The target is a DUF1508 domain-containing protein from a Deltaproteobacteria bacterium, possibly one domain of a longer chain: MKVMKTNMEDRSRYRITDSHRNQTFVGELRKDRDTYAWTWKGHIDFTDGHNFEFASQRSFVTAVEAEDYLRRFACARIDNRLSTMQPNRL

The starting binder is a nanobody, numbered here sequentially from its first residue rather than by an antibody scheme: QVQLVESGGGLVQAGGSLRLACIASGRTSDIDVVAWFRQAPGKEREFVAAILTFIGDPYYGESVKGRFTISRDNAKNTVYLQMNRLKPEDTAVYFCAASSDFFGRVPDERSYSFWGQGTQVTVSS

Predicted structure:
């Protein structure tokens, strides 16, 4: 499943959906009307049923920069959770 | 159940440096943010710095930006606060704080579930 770039971002907001190591994440990116800076929020749906909500703690100059960081943030959070879970042994 | 222990506080002259350590024990694998707050006598607790452990992003209060550096040990159990160019205004009790299910604003002390006992930093002129 590939992330769709559904909207390019001369506009004020758009959404992405993607997966990493079988965990789905969703992000919404938004340009502030007053500062023109980009921020994002979203969530990760883990296959074990956990849901992790997140939001950017800083702003970004461009949509490309904001989205790149969102993707790295979500992937890092997924990696961290998966590394702390004990392997399933059969 | 997470325990945080601060170390590295003490007396230092203005312009000097100190390195604080926050050592976590217990169920540390789920900690996703570690922060430092400080409280001077008669003042409200103030956000100093934080790090998101899973990505390494640092955040700083305006009064310390450029002078303090927060970092994390590769082992994930220790977070450091390097404090340079210390001023008498930096005199305070410094507290380490952490959360395992972080959802909130980094400077907001209400976002943190676990707290250390604090370590005194005194900067003399």
């Amino acid at each position: 499943m590939k992330v769709m770039k559904t909207n390019m971002e001369d506009r004020s907001r758009y959404r992405i959906t993607d997966s990493h190591r079988n965990q789905t994440f969703v992000g919404e990116l938004r340009k502030d009307r007053d500062t023109y800076a980009w921020t994002w929020k979203g969530h990760i749906d883990f296959t074990d049923g956990h849901n992790f909500e997140f939001a950017s703690q800083r702003s970004f100059v461009t949509a490309v920069e904001a989205e790149d960081y969102l993707r790295r943030f979500a992937c890092a959070r997924i990696d961290n959770r998966l590394s702390t879970m004990q392997p399933n042994r059969l | 159940q997470v325990q945080l222990v601060e170390s590295g506080g003490g007396l230092v002259q203005a312009g000097g440096s100190l390195r604080l350590a926050c050592i976590a024990s217990g169920r540390t694998s789920d900690i996703d943010v570690v922060a430092w707050f400080r409280q001077a006598p008669g003042k409200e607790r103030e956000f100093v710095a934080a790090i998101l452990t899973f990505i390494g992003d640092p955040y700083y209060g305006e009064s310390v930006k450029g002078r303090f550096t927060i970092s994390r040990d590769n082992a994930k159990n220790t977070v450091y606060l390097q404090m340079n160019r210390l001023k008498p205004e930096d005199t305070a009790v410094y507290f380490c704080a952490a959360s395992s299910d972080f959802f909130g604003r980094v400077p907001d002390e209400r976002s943190y579930s676990f707290w250390g006992q604090g370590t005194q930093v005194t900067v003399s002129s």

Every structure and every ranking described here comes from computation; nobody has measured whether any of these designs binds.

The first mutation is F54P, in the second binding loop (CDR2) of the nanobody. In the starting design, binder Phe54 lies against target Phe73, Ala76, Arg77 and Asn80, all on one helical stretch. With proline there, the design ranks far worse in the predictions, and the starting design remains the current lead. The model no longer settles on a reliable placement for residue 54. Proline is smaller and has no aromatic ring, so it probably cannot fill the space that phenylalanine occupied.

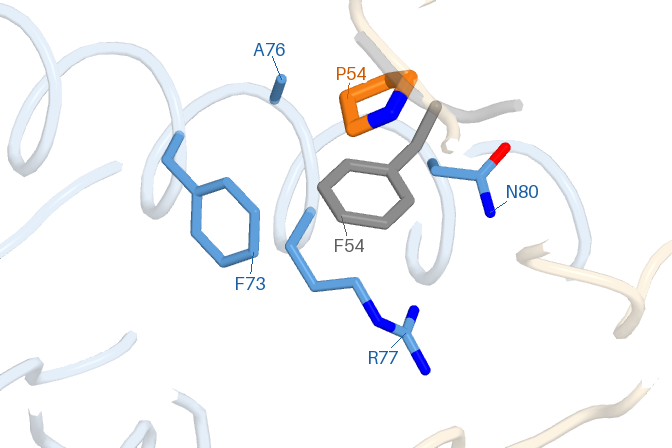
Close-up of F54P laid onto the earlier design's pose, with the old side chain in gray, the new one in orange and target Phe73, Ala76, Arg77 and Asn80 in blue. Dashes in these pictures mark polar contacts in a single prediction; the text goes by what most predictions agree on, which may be fewer bonds.

The second design makes a gentler change at the same place, F54L. The residue being replaced is again the phenylalanine that rests on target Phe73, Ala76, Arg77 and Asn80, and leucine keeps the side chain greasy while removing the ring. The complex is nevertheless predicted to be strongly destabilized, and the lead does not change. Leucine's position cannot be modelled with confidence. Since it is hydrophobic too, the likely inference is that general greasiness is not enough here and that the size or aromaticity of phenylalanine matters.

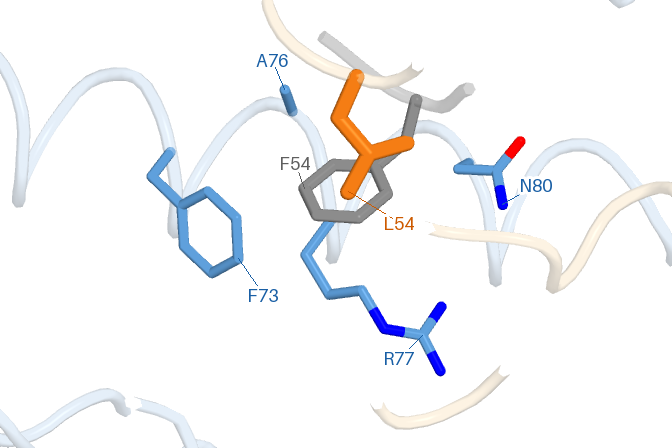
Close-up of F54L, with target Phe73, Ala76, Arg77 and Asn80 drawn.

Next come three mutations together: F54L, F103A and S113G. Phe54 makes the helix contacts already described. Phe103, in the third binding loop (CDR3), packs against target Glu53, while Ser113, at the far end of that loop, has no steady contact with the target. The modelled interaction gets much weaker, and the starting design stays in front. None of the three new residues has a trustworthy placement. F54L alone already gives a large drop, so it may account for much of this one; whether the other two mutations add to the damage cannot be told.

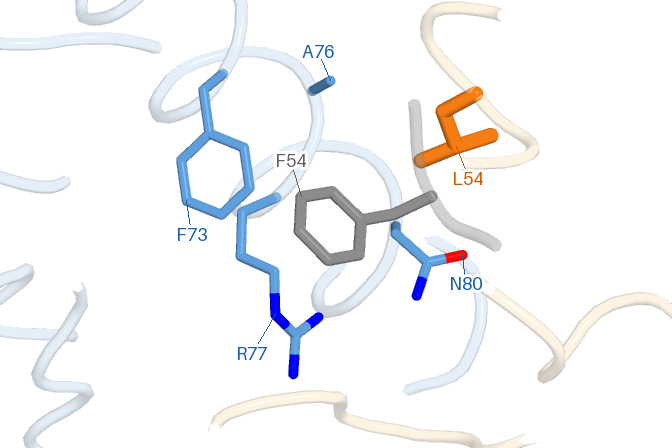
Close-up of F54L from the triple mutant, with target Phe73, Ala76, Arg77 and Asn80 drawn.

The fourth design carries D57V, also in CDR2. Asp57 of the binder hydrogen-bonds to target Tyr69 and packs against it. The valine version is expected to be a much weaker binder, so the lead is unchanged. No dependable pose emerges for Val57. Valine has no polar group in its side chain, and losing the means to make a side-chain hydrogen bond is a plausible reason for the fall.

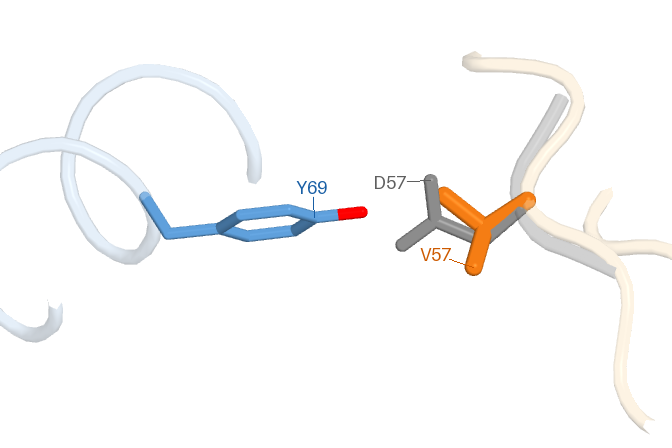
Close-up of D57V laid onto the earlier design's pose, with target Tyr69 drawn.

In the first binding loop (CDR1), D32E replaces an aspartate that forms a salt bridge with target Arg77. Glutamate carries the same negative charge on a slightly longer side chain. By the score this design is inferior, a plain loss rather than a large one, and the lead holds. The model is unsure where Glu32 sits. Because the charge is kept, the added length is the likelier problem, though the contacts do not prove it.

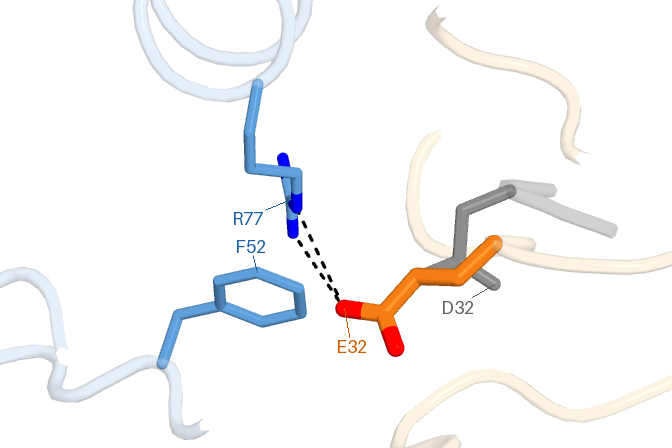
Close-up of D32E, with target Phe52 and Arg77 drawn.

I55N returns to CDR2. Binder Ile55 packs against target Tyr69, Phe73 and Ala76, beside the surface that Phe54 covers. With asparagine in its place the design ranks far worse by computation, and it is set aside. Asn55 has no confident position in the model. A polar side chain is a poor match for a largely hydrophobic patch, which probably explains the result.

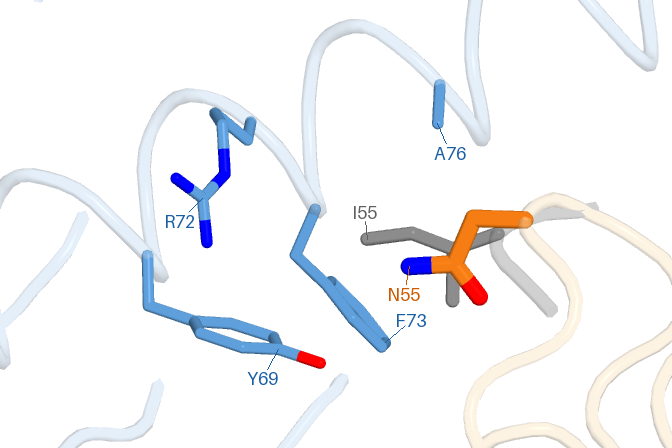
Close-up of I55N laid onto the earlier design's pose, with target Tyr69, Arg72, Phe73 and Ala76 drawn.

The seventh design tests F103Y by itself. Phe103 packs on target Glu53, and tyrosine keeps the aromatic ring while adding a hydroxyl. The predicted binding is essentially unchanged, so the mutation is not carried forward. Tyr103 still lies against target Glu53, although the pose as a whole shifts. The shared ring probably explains why the two residues behave so similarly.

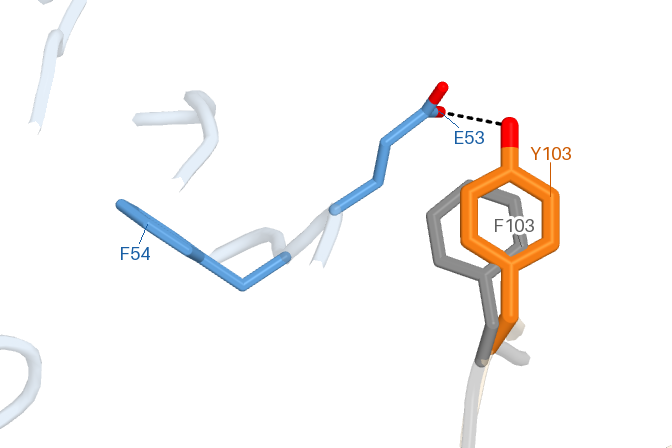
Close-up of F103Y, with target Glu53 and Phe54 drawn.

Three CDR2 residues then change at once: F54R, D57L and Y59R. Phe54 covers the helix, Asp57 hydrogen-bonds to target Tyr69, and Tyr59 packs against target Gln57. This combination is predicted to destabilize the complex severely, and the starting design is still the lead. None of the new side chains is placed reliably. Arginine brings positive charge to a site where target Arg77 is already positive, and leucine cannot replace aspartate's polar group, so both changes look unfavorable; the separate contributions, including that of Y59R, remain unknown.

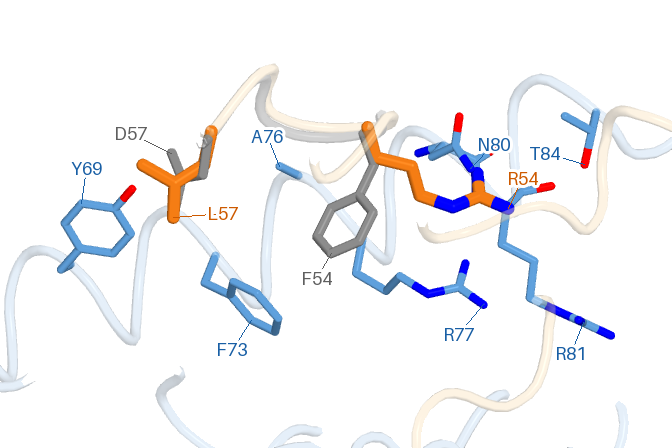
Close-up of F54R and D57L laid onto the earlier design's pose, with target Tyr69, Phe73, Ala76, Arg77, Asn80, Arg81 and Thr84 drawn.

The ninth design combines F54G, F103Y and G104I. Phe54 and Phe103 have the contacts given above, and Gly104 in CDR3 makes a hydrogen bond from its backbone to target Gln57. The modelled interaction becomes far weaker, and nothing is kept. All three new residues lack a clear pose. F103Y was close to neutral alone in this same background, so suspicion falls on F54G, G104I or their combination. Glycine has no side chain with which to cover the helix, but the effect of G104I cannot be separated.

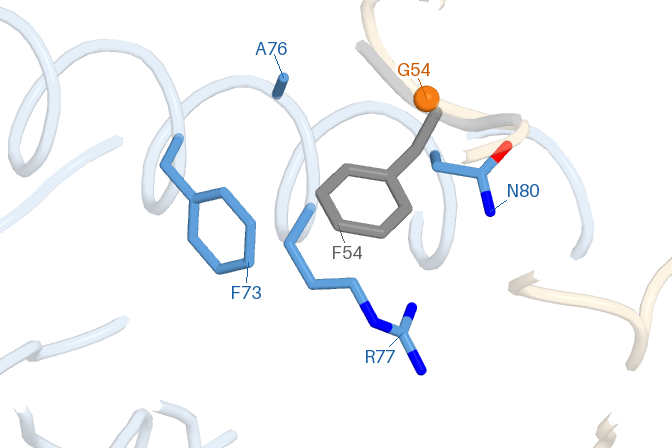
Close-up of F54G laid onto the earlier design's pose, with target Phe73, Ala76, Arg77 and Asn80 drawn.

D32V goes back to the CDR1 aspartate and its salt bridge with target Arg77, this time exchanging the charge for a small hydrophobic side chain. The complex is predicted to be more stable, and D32V becomes part of the current lead. Val32 packs against target Phe52 and Arg77. The pose also shifts: Asp30 of the binder gains a salt bridge with target Arg81, and Phe102 gains a backbone-to-backbone hydrogen bond with target Ala55 and packing on target Gln57. A compact, greasy residue beside target Phe52 probably suits this spot, but the new contacts elsewhere may matter as much.

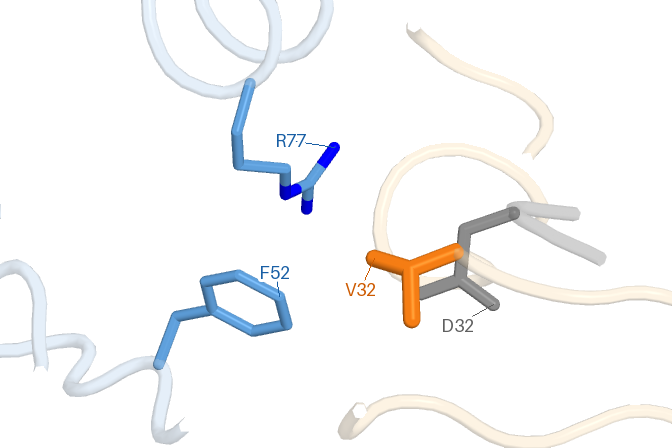
Close-up of D32V, with target Phe52 and Arg77 drawn.

On this new lead, D30W replaces the CDR1 aspartate that now bridges to target Arg81. The design ranks far worse in the predictions, and Asp30 stays. Trp30 finds no steady contact with the target, and the backbone hydrogen bond between binder Phe102 and target Ala55 disappears as well. Tryptophan is bulky and uncharged, so it cannot replace the attraction between aspartate and arginine.

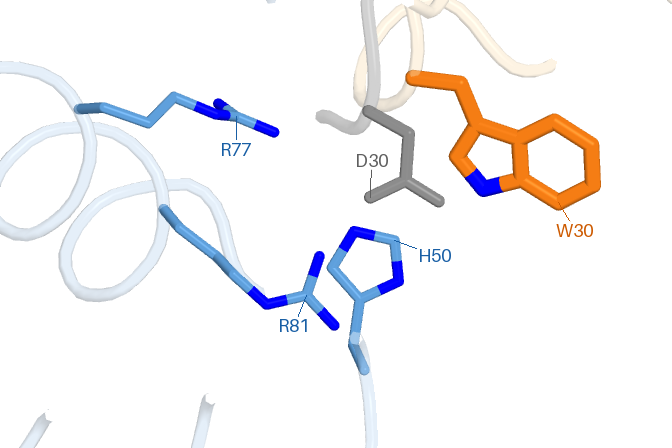
Close-up of D30W, with target His50, Arg77 and Arg81 drawn.

V106Y lies in CDR3, where Val106 packs on target Gln57 and hydrogen-bonds to it through its backbone. The tyrosine version is expected to be a weaker binder, by a plain margin, and the lead keeps valine. Tyr106 retains both of these contacts, so the local picture does not account for the loss. What does vanish is the salt bridge between binder Asp30 and target Arg81; the larger side chain may disturb the fit at a distance.

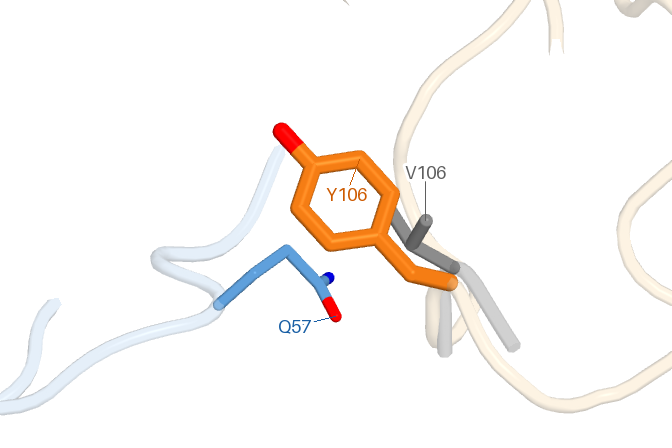
Close-up of V106Y, with target Gln57 drawn.

F102L changes a well-buried CDR3 residue. In the current lead, binder Phe102 packs on target Phe52, Phe54, Gln57 and Phe73, and its backbone pairs with target Glu53 and Ala55. With leucine, the design is superior by the computed score, and F102L joins D32V in the lead. Leu102 keeps the packing on the three target phenylalanines and both backbone pairings, and adds a backbone hydrogen bond to target Gln57. Elsewhere, binder Asp30 now packs on target His50 and binder Phe54 on target Phe52, while binder Leu52 gives up its packing on target Phe73. A smaller hydrophobic side chain seems to let the surfaces settle together better.

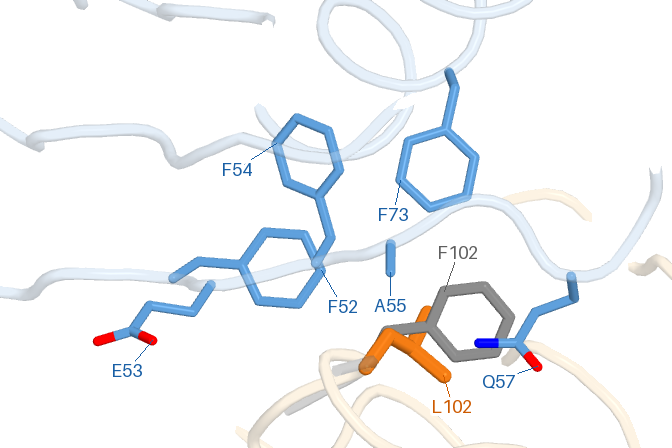
Close-up of F102L, with target Phe52, Glu53, Phe54, Ala55, Gln57 and Phe73 drawn.

One residue along, F103L replaces a phenylalanine that makes only light contact with target Lys41, Glu53, Phe54 and Ala55 in this lead. The computed ranking hardly moves, and the lead keeps Phe103. Leu103 packs more definitely on target Glu53 and Phe54. That apparent improvement in contact brings no clear gain, which suggests that this position tolerates different hydrophobic shapes.

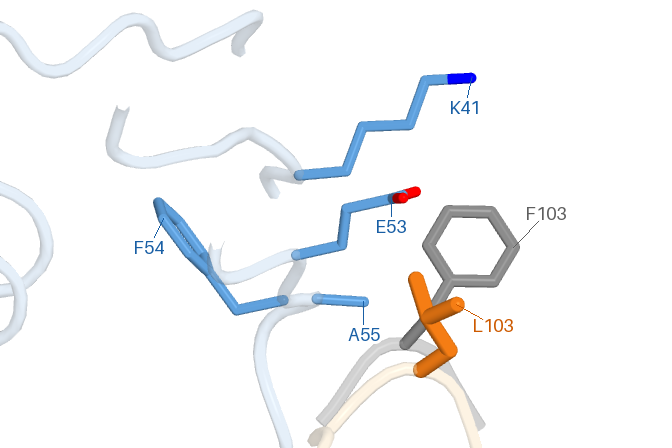
Close-up of F103L, with target Lys41, Glu53, Phe54 and Ala55 drawn.

T53Q exchanges a CDR2 threonine that only grazes target Asn80 for a longer polar residue. The modelled interaction is far weaker, and Thr53 is retained. The position of Gln53 is uncertain. So light a contact does not explain so large a loss; the extra length may upset the neighboring loop residues, but that is a guess.

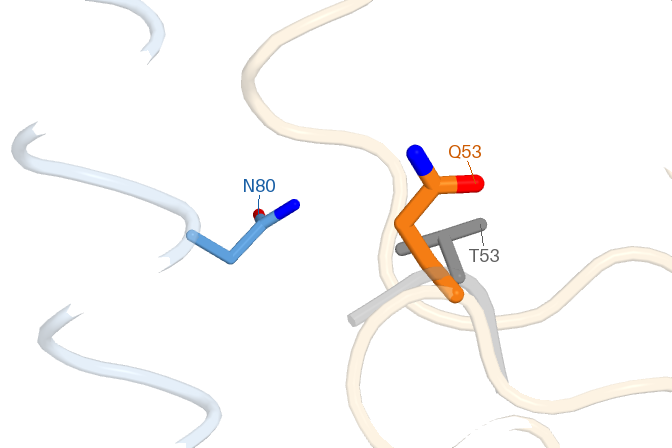
Close-up of T53Q, with target Asn80 drawn.

L102W revisits the CDR3 position where leucine now packs on target Phe52, Phe54 and Phe73 and makes backbone hydrogen bonds to target Glu53, Ala55 and Gln57. With tryptophan the complex is predicted to be much less stable, and Leu102 remains. Trp102 actually packs on more of the target, including Gln57, and its side chain hydrogen-bonds to the backbone of target Ala55. However, its own backbone keeps only the pairing with Ala55. Binder Leu52 regains packing on target Phe73, but Ser29 loses its backbone hydrogen bond to target Arg77, Asp30 its packing on target His50, and binder Phe54 its packing on target Phe52. The large side chain has probably displaced the surrounding contacts.

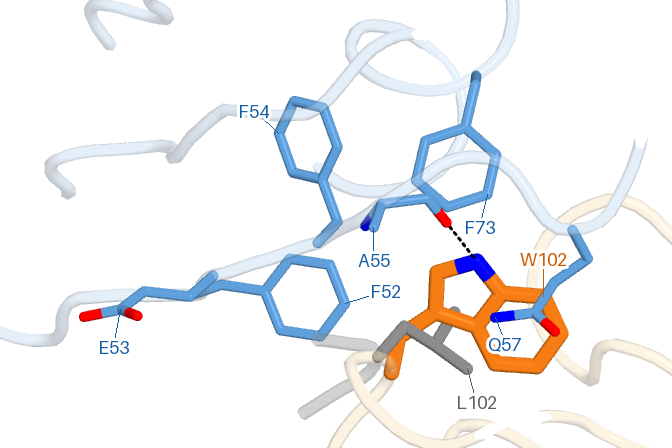
Close-up of L102W, with target Phe52, Glu53, Phe54, Ala55, Gln57 and Phe73 drawn.

The next design joins L52I, I55V and F103L. In the lead, binder Leu52 lightly touches target Phe73, Ile55 packs on target Ala76, and Phe103 skims target Lys41, Glu53, Phe54 and Ala55. Together the mutations are expected to make a stronger binder, and all three enter the lead. Leu103 packs on target Glu53 and Phe54, but Ile52 only brushes target Gln57, Val55 only brushes Ala76, and Leu102 loses its backbone hydrogen bond to Gln57. These contacts do not explain the gain. F103L was nearly neutral alone in the same background, so the benefit probably involves L52I, I55V or the combination.

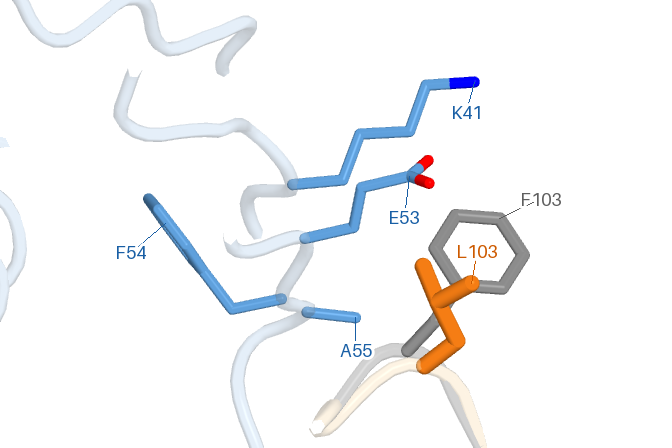
Close-up of F103L from the triple mutant, with target Lys41, Glu53, Phe54 and Ala55 drawn.

I52V trims the new CDR2 isoleucine, which has only a faint contact with target Gln57. The design ranks about level with the lead by computation, and Ile52 is kept. Val52 has no steady contact with the target. The two side chains are similar in shape and greasiness, and little contact was at stake, so a negligible change is reasonable.

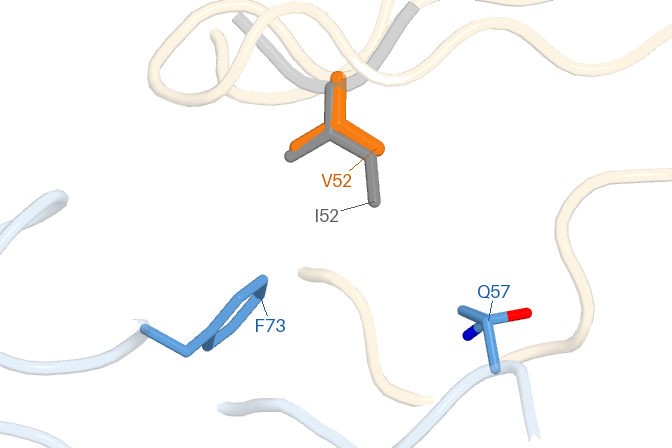
Close-up of I52V, with target Gln57 and Phe73 drawn.

The last design brings together S29H, F54D and G104L. Ser29 in CDR1 hydrogen-bonds through its backbone to target Arg77, Phe54 packs on target Phe52, Phe73, Ala76, Arg77 and Asn80, and Gly104 hydrogen-bonds through its backbone to target Gln57. The computed ranking falls steeply, and the lead stands. None of the three replacements has a reliable pose. Aspartate is small, charged and poorly suited to the hydrophobic part of this surface, but the shares of S29H and G104L cannot be isolated.

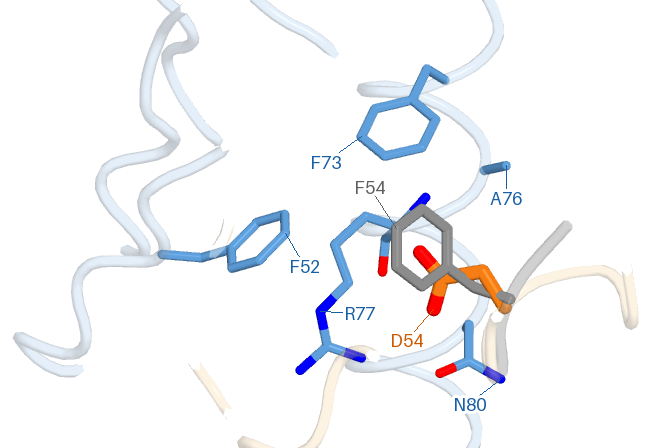
Close-up of F54D laid onto the earlier design's pose, with target Phe52, Phe73, Ala76, Arg77 and Asn80 drawn.

The best design overall therefore carries D32V, L52I, I55V, F102L and F103L, and is predicted to be a far stronger binder than the starting nanobody: QVQLVESGGGLVQAGGSLRLACIASGRTSDIVVVAWFRQAPGKEREFVAAIITFVGDPYYGESVKGRFTISRDNAKNTVYLQMNRLKPEDTAVYFCAASSDLLGRVPDERSYSFWGQGTQVTVSS

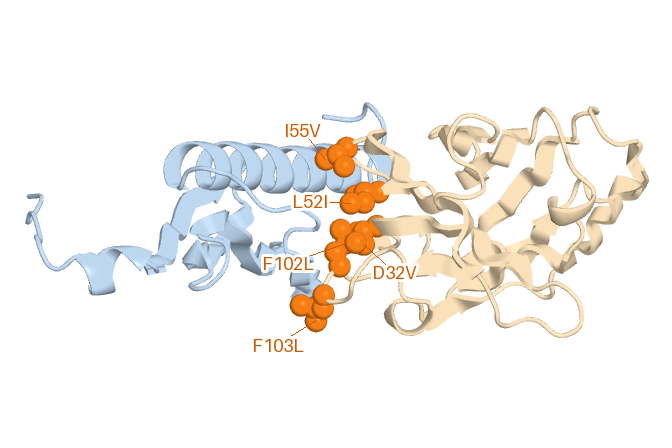
The whole final complex, with the target in pale blue, the binder in pale orange and the side chains that differ from the start shown as orange spheres.

In this final model, three loops share the work. The predictions favor a binder that keeps phenylalanine at position 54, where it covers target Phe52, Phe73, Ala76, Arg77 and Asn80. Proline and leucine each cost a great deal there alone, and every combination that replaced this phenylalanine also fell far. Nearby, position 55 appears to need a hydrophobic side chain: asparagine is strongly disfavored, while valine is accepted within an improved combination. Position 52 takes isoleucine or valine about equally well, and glutamine at position 53 is best avoided, for reasons the contacts leave open.

Charge and polarity matter at particular points. Asp30 pairs with target Arg81 and packs on target His50, and tryptophan is a poor substitute. Asp57 hydrogen-bonds to target Tyr69, and valine there is costly. At position 32, by contrast, the predictions prefer compact, hydrophobic valine against target Phe52 and Arg77 over aspartate, and aspartate over the longer glutamate.

In CDR3, position 102 favors leucine among the target phenylalanines; phenylalanine ranks lower and tryptophan much lower, so extra bulk is a risk even when it adds contacts. Position 103 is more forgiving, since tyrosine and leucine each score much like phenylalanine when tested alone. Val106 is preferred to tyrosine beside target Gln57. Ser29 and Gly104 supply backbone hydrogen bonds, and Tyr59 packs on target Gln57, but these three were changed only alongside Phe54, so keeping them is a cautious choice rather than a demonstrated need. Overall, the predictions favor a snug hydrophobic center with well-placed aspartates at its edge, and count against oversized side chains, or polar ones set into the greasy patch.